The target was the putative bacterial septation protein SpoVG.

Target sequence: MRITEVKVLPVDGDEKLKAYVTVKLDDCFVIRDMKVIKGTTGFFVAMPAKKMKDGTYRDLVHPLDKPTRQMLEDLVMDEYKKIQPTGHSDTAYSKAV

Starting minibinder sequence: GEYERAENEMNDLLSSLDRKGQMLVLKRALKKSKDKKLKKDIRAILKEMKKSKDPEDDDRFYYEIKHVFIQSVNGMKLFIKSYKEVMAEQ

This is the structural model for those sequences.
């Protein structure tokens, strides 16, 4: 599986939700509604999720292991950083140590 | 594998908690953890949860809590164990 496109759509005027993200896999499958969030501990990428009738949340799409999750987050955050205004950025993000 | 099973269990338990329950589990995890980075992150989240008066923040706290624990299998197991201990006391 290869991530063949990352499209970042910035959100203006929201302190926490910074962008919506669309990702293409192998140029033949698309994941929509990923998010870049400025959290308390730094920036991170949230997977698409739905709040279920019983009050639980379910990720609709998510990585199944840590290396895959980290690769996806790194690619998304790299793309997010490119679209930020140059000369001033505070986009530290959380990673596994 | 083990990562996927731990995440599935943690997600089920986390998703059932309101803010008060989340804070109780986080406080328990903070006491039990030996991971300096995780402890720092938990303290920061608890501080924000105490300050927040906006119910819309609850969706964000779900994602923030999930994010800091999914960094490792050990982190997720800590969350699960802390949850079970808190619920046994209720």
């Amino acid at each position: 599986m290869r991530i063949t496109e990352v499209k970042v759509l910035p959100v203006d005027g929201d302190e926490k939700l910074k962008a919506y993200v669309t990702v293409k896999l192998d140029d033949c499958f698309v994941i929509r509604d990923m998010k870049v969030i400025k959290g308390t501990t730094g920036f991170f990428v949230a997977m698409p999720a739905k709040k279920m009738k019983d009050g639980t949340y379910r990720d609709l799409v998510h990585p199944l292991d840590k290396p895959t999750r980290q690769m996806l987050e790194d690619l998304v955050m790299d793309e997010y950083k490119k679209i930020q205004p140059t000369g001033h950025s505070d986009t530290a993000y959380s990673k596994a140590v | 594998g083990e990562y996927e099973r731990a995440e599935n269990e943690m997600n089920d338990l986390l998703s059932s908690l309101d803010r008060k329950g989340q804070m109780l589990v986080l406080k328990r995890a903070l006491k039990k953890s030996k991971d300096k980075k995780l402890k720092k992150d938990i303290r920061a989240i608890l501080k924000e949860m105490k300050k927040s008066k906006d119910p819309e923040d609850d969706d964000r706290f779900y994602y923030e809590i999930k994010h800091v624990f999914i960094q490792s299998v050990n982190g997720m197991k800590l969350f699960i164990k802390s949850y079970k201990e808190v619920m046994a006391e209720q």

All structures and binding outcomes were computed predictions, and none was measured.

## Variant 1: position 64

The edit was E to D at position 64, in helix 4. Binder E64 lay against target G39, T40 and F44 and hydrogen-bonded to the side chain and backbone of T40. The predicted result was a loss of binding relative to the starting sequence, which remained the parent sequence. D64 could not be placed reliably. Aspartate is one methylene shorter, so it may have fallen short of T40.

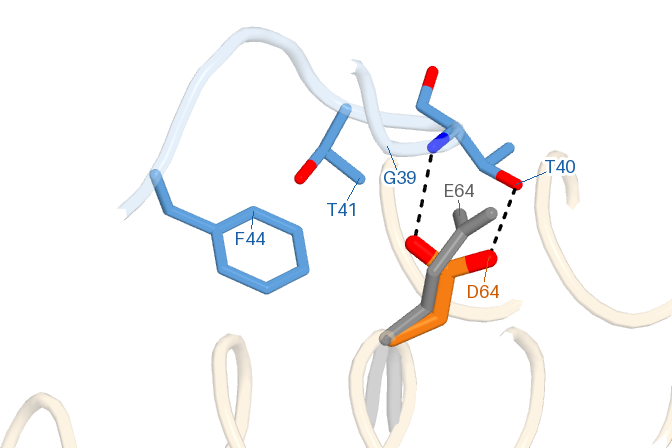
E to D at position 64, with the old side chain gray, the new one orange, and target G39, T40, T41 and F44 blue. Throughout, dashed lines are the polar contacts of just the one model drawn; the discussion ignores those that don't recur across predictions.

## Variant 2: positions 7 and 66

The edits were E to D at position 7 (helix 1) and K to L at position 66 (helix 4). Binder E7 formed a salt bridge with target R69 and sat near the like-charged target D59, which paired with binder K66. The binder ended up with worse modelled binding, and both edits were dropped. The new geometry was uncertain. Leucine could not keep a salt bridge, but neither edit was isolated as the cause.

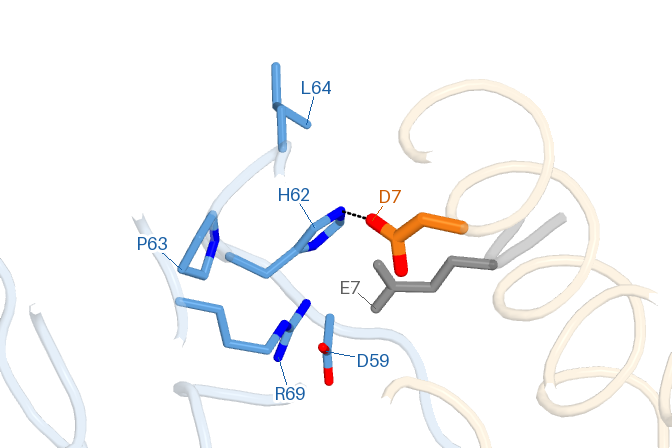
E to D at position 7, with target D59, H62, P63, L64 and R69.

## Variant 3: position 4

The edit was E to R at position 4, in helix 1, where the glutamate rested on target L64. The complex was predicted to form less readily, so the parent sequence stayed. No dependable binding arrangement emerged, leaving the cost of this charge reversal unexplained.

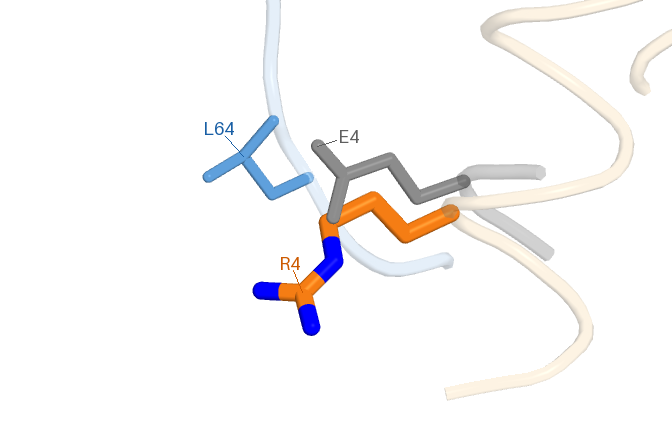
E to R at position 4, with target L64.

## Variant 4: position 7

The edit was E to Q at position 7, removing the charge that paired with target R69 and lay near target D59. The result was a gain in predicted binding, and this variant became the parent sequence. Q7 contacted target H62 and hydrogen-bonded to R69 and the P63 backbone, while binder S15 gained a backbone-to-backbone hydrogen bond with target Y57. The amide probably helped by easing repulsion and donating a hydrogen bond, which a carboxylate cannot do.

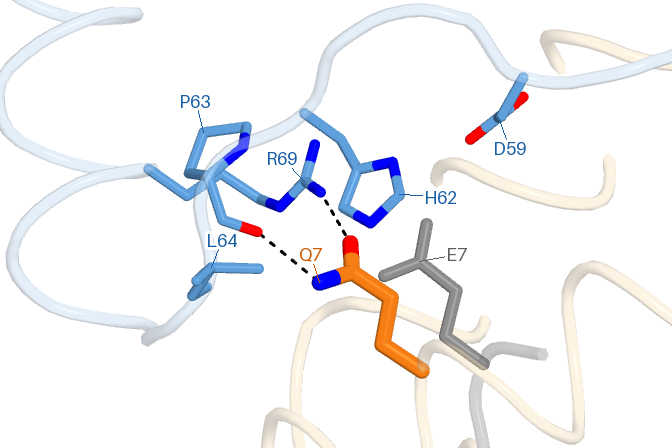
E to Q at position 7, with target D59, H62, P63, L64 and R69.

## Variant 5: position 15

The edit was S to L at position 15, in helix 1. The serine touched target Y57 and hydrogen-bonded to its backbone. The binder ended up with far worse computed binding, and serine was retained. L15 had no trustworthy placement. Leucine lacks the hydroxyl and may have been too bulky where the two backbones approached each other.

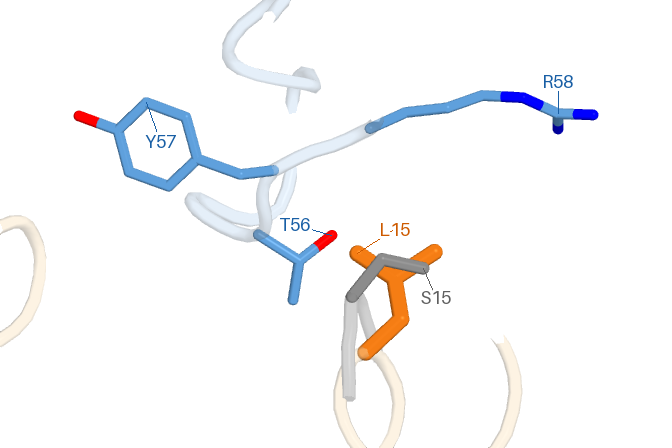
S to L at position 15, with target T56, Y57 and R58.

## Variant 6: position 63

The edit was Y to H at position 63, in helix 4, where tyrosine covered the hydrophobic target residues I37, F44, A46 and A49. The complex was expected to form far more readily, and the edit was carried forward. H63 kept these contacts except A49. Binder Q7 gained a hydrogen bond to target H62, and binder D59 a salt bridge with target K35. The binder S15 backbone switched partners from target Y57 to T56, and binder N11 lost a hydrogen bond to target D59. The smaller ring plausibly let the binder settle into a better fit.

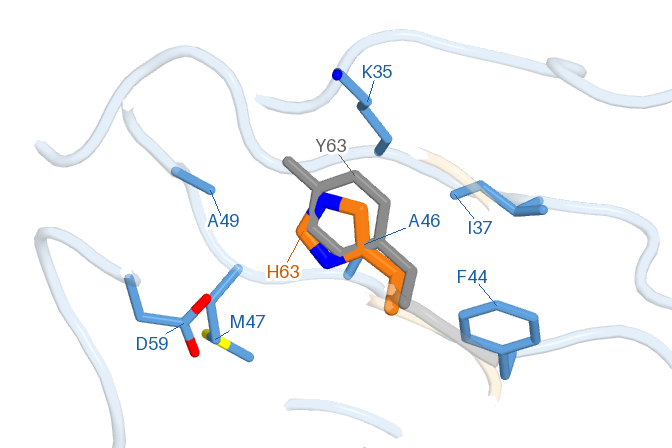
Y to H at position 63, with target residues including K35, I37, F44, A46 and A49.

## Variant 7: position 62

The edit was Y to W at position 62, in helix 4. The tyrosine lay along target Y57, R58 and D59, hydrogen-bonding to the backbone and side chain of D59. Predicted binding showed a loss relative to the parent sequence, which was kept. W62 additionally reached target A49 but lost those hydrogen bonds, and the salt bridge to target K35 disappeared. Extra ring surface apparently could not replace the hydroxyl.

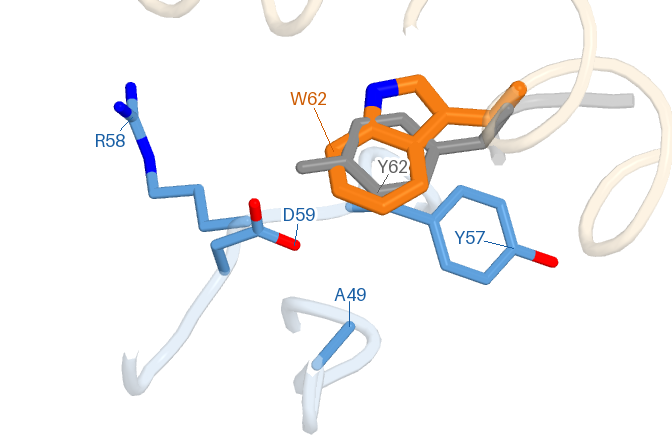
Y to W at position 62, with target A49, Y57, R58 and D59.

## Variant 8: position 16

The edit was S to Y at position 16, a helix 1 site that only grazed target T56. The binder came out binding worse in the prediction, and the edit was discarded. Y16 merely brushed target T56 and R58. Binder S15 and H67 gained contacts, but hydrogen bonds from binder S15 to target Y57 and from binder E64 to target T41 were lost, suggesting an indirect cost.

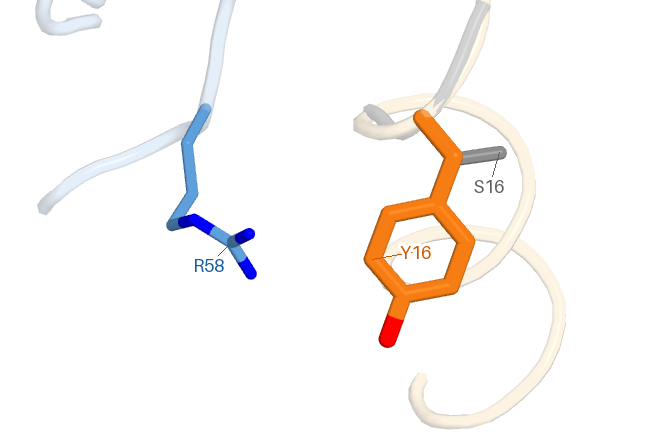
S to Y at position 16, with target R58.

## Variant 9: position 63

The edit was H to F at position 63, where histidine sat on target I37, F44 and A46. The modelled complex formed less readily, so histidine stayed. F63 also touched target A49, as tyrosine had, and the bonds to target H62, T56 and K35 that had arrived with histidine vanished. Both six-membered rings thus seemed to seat the binder less well, with or without a hydroxyl.

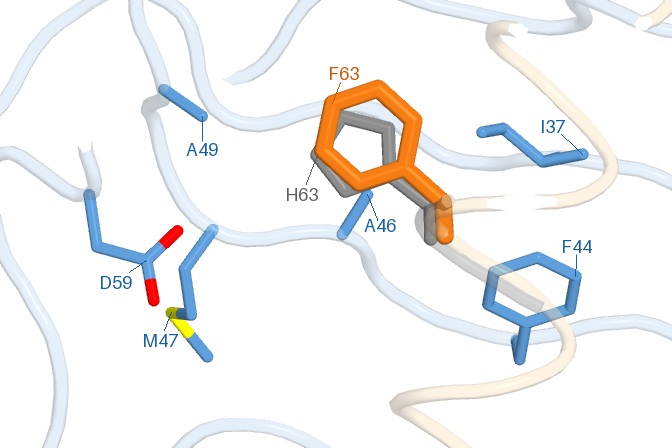
H to F at position 63, with target residues including I37, F44, A46 and A49.

## Variant 10: positions 18 and 59

The edits were D to L at position 18 (a loop) and D to M at position 59 (helix 4). Binder D18 scarcely reached target T56, while binder D59 touched target Y57 and paired with K35. The result was a large gain in predicted binding, and both edits entered the parent sequence. L18 nestled against target G55 and T56, and M59 lay on Y57. Better nonpolar contact may have outweighed losing the salt bridge and some contacts with target T41, though the edits' separate contributions were unknown.

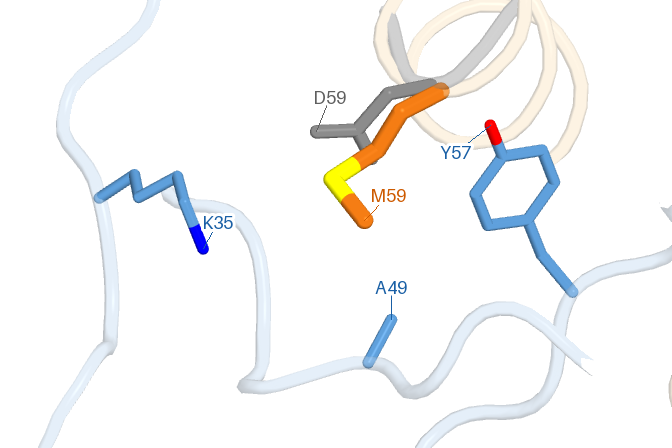
D to M at position 59, with target K35, A49 and Y57.

## Variant 11: position 7

The edit was Q to E at position 7, where glutamine hydrogen-bonded to target H62, R69 and the P63 backbone. The binder ended up with weaker expected binding, and Q7 was retained. E7 regained the R69 salt bridge and still bonded to H62, but lost its close packing there and its bond to P63. This again pointed to the value of a hydrogen-bond donor.

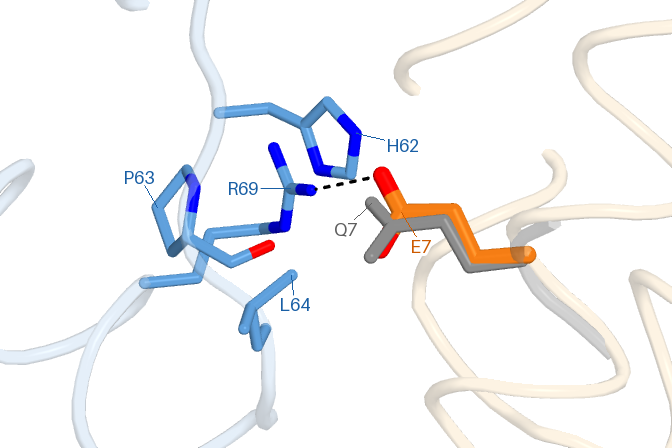
Q to E at position 7, with target H62, P63, L64 and R69.

## Variant 12: positions 58 and 64

The edits, both in helix 4, were D to W at position 58 and E to N at position 64. Binder D58 leaned on target Y57, and binder E64 engaged target G39, T40 and F44. The complex was predicted to form far less readily, and neither edit was kept. W58 hardly met Y57. N64 held F44 and the T40 backbone but lost G39 and the T40 side-chain bond. Shortening position 64 may again have hurt, but the tryptophan could also have contributed.

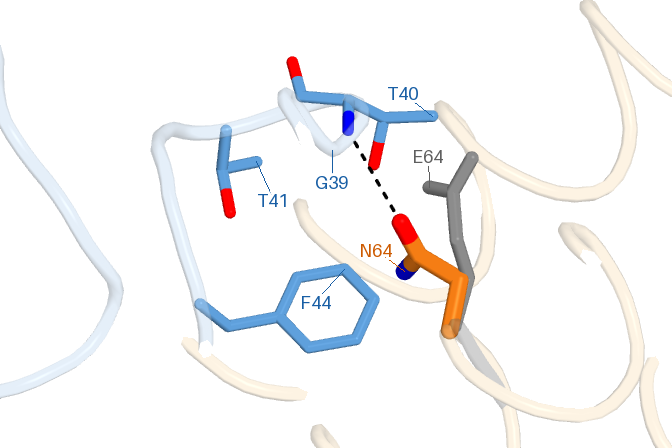
E to N at position 64, with target G39, T40, T41 and F44.

## Variant 13: position 15

The edit was S to V at position 15. The serine hydrogen-bonded to the target Y57 backbone and, through its own backbone, to target T56. Computed binding fell relative to the parent sequence, so S15 stayed. V15 kept the T56 bond and touched target R58 but lost the Y57 bond. As with leucine, the missing hydroxyl was a likely cause.

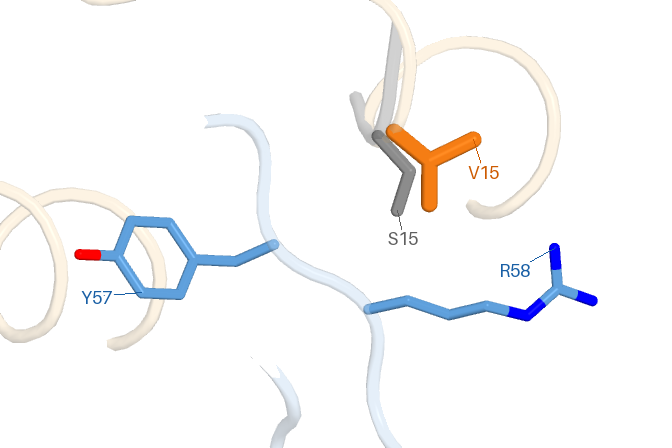
S to V at position 15, with target Y57 and R58.

## Variant 14: position 62

The edit was Y to E at position 62, replacing the ring that spanned target Y57, R58 and D59. The binder ended up binding far worse in the model, and the edit was dropped. E62 touched only Y57. Binder S15 lost its bond to target Y57 and binder H63 left target I37, although binder E64 regained target T41. Glutamate probably covered too little surface and was repelled by target D59.

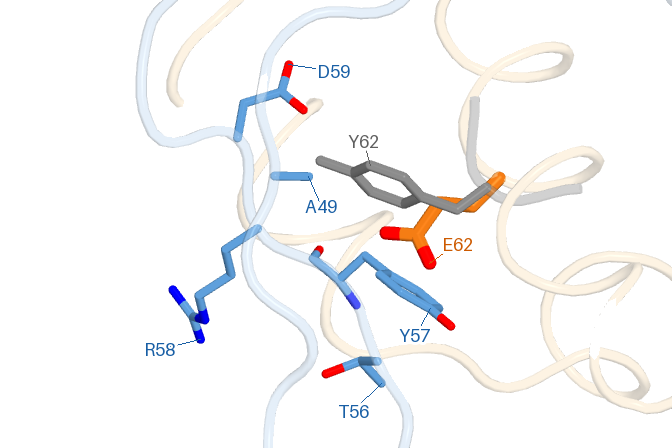
Y to E at position 62, with target A49, T56, Y57, R58 and D59.

## Variant 15: position 41

The edit was D to K at position 41, in helix 3, where aspartate rested against target T41. The complex was expected to form about as readily as before, and the parent sequence was unchanged. K41 made the same contact, suggesting that the sign of the charge mattered little beside this neutral residue.

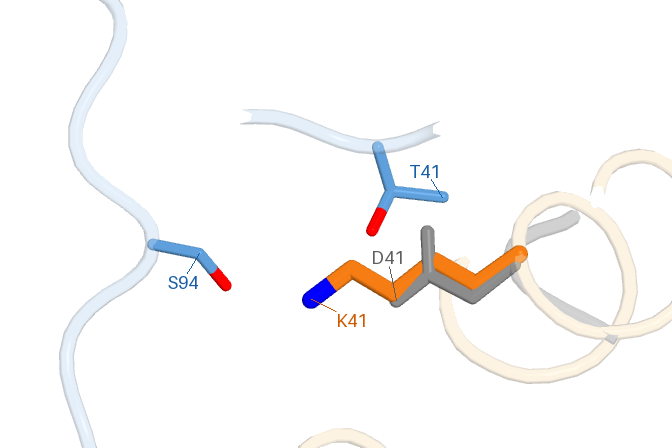
D to K at position 41, with target T41 and S94.

## Variant 16: position 62

The edit was Y to R at position 62, where tyrosine both contacted and hydrogen-bonded to target D59. The result was a large loss in predicted binding, and tyrosine was kept. R62 touched target Y57 and R58, bonded to the Y57 backbone and formed a salt bridge with D59, while binder E64 regained target T41. These contacts did not readily explain the loss, though a flexible chain may have fitted less well than the rigid ring.

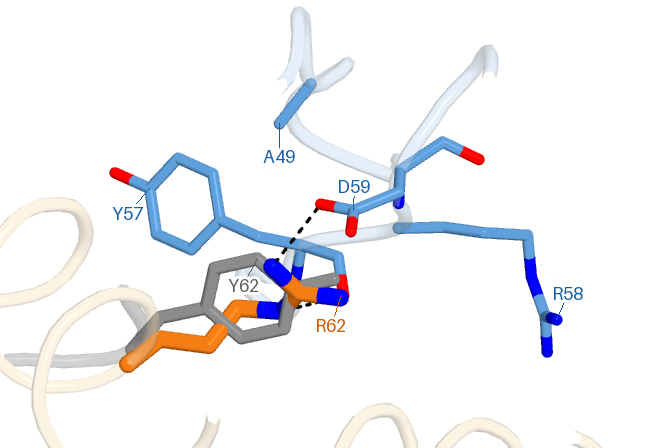
Y to R at position 62, with target A49, Y57, R58 and D59.

## Final sequence

Variant 10 was the best overall, with far better predicted binding than the start and a confidently modelled interface. It carried E to Q at position 7, D to L at position 18, D to M at position 59 and Y to H at position 63.

Final minibinder sequence: GEYERAQNEMNDLLSSLLRKGQMLVLKRALKKSKDKKLKKDIRAILKEMKKSKDPEDDMRFYHEIKHVFIQSVNGMKLFIKSYKEVMAEQ

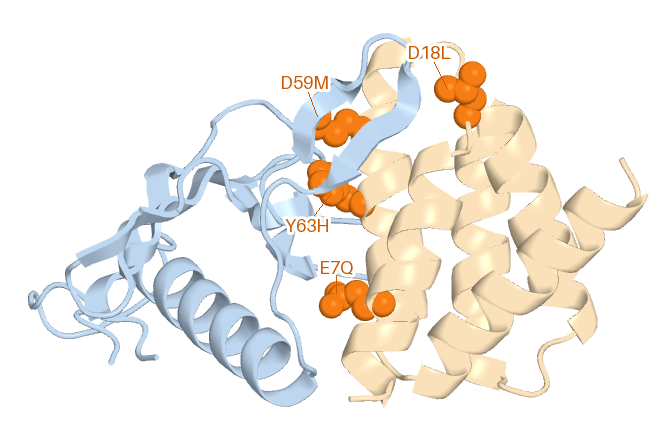
The final complex, with the target pale blue, the binder pale orange and side chains that differ from the start as orange spheres.

## What the predictions favored

Binder helices 1 and 4 carried most of the interface. In helix 4, the predictions favored tyrosine at position 62 along target Y57 to D59, compact histidine at 63 on target I37, F44 and A46, and glutamate's reach at 64 toward target T40. In helix 1, they favored a neutral amide at 7 for target H62, P63 and R69, and a small hydroxyl side chain at 15 beside the target backbone. Nonpolar residues at binder positions 18 and 59 were favored as a pair, against target G55 to Y57. Binder K66 retained its salt bridge with target D59 but was never edited alone, and position 41 tolerated either charge.

In the binder, the predictions disfavored acids at 7, nonpolar side chains at 15, tryptophan or charged residues at 62, six-membered rings at 63, shorter side chains at 64, arginine at 4 and tyrosine at 16.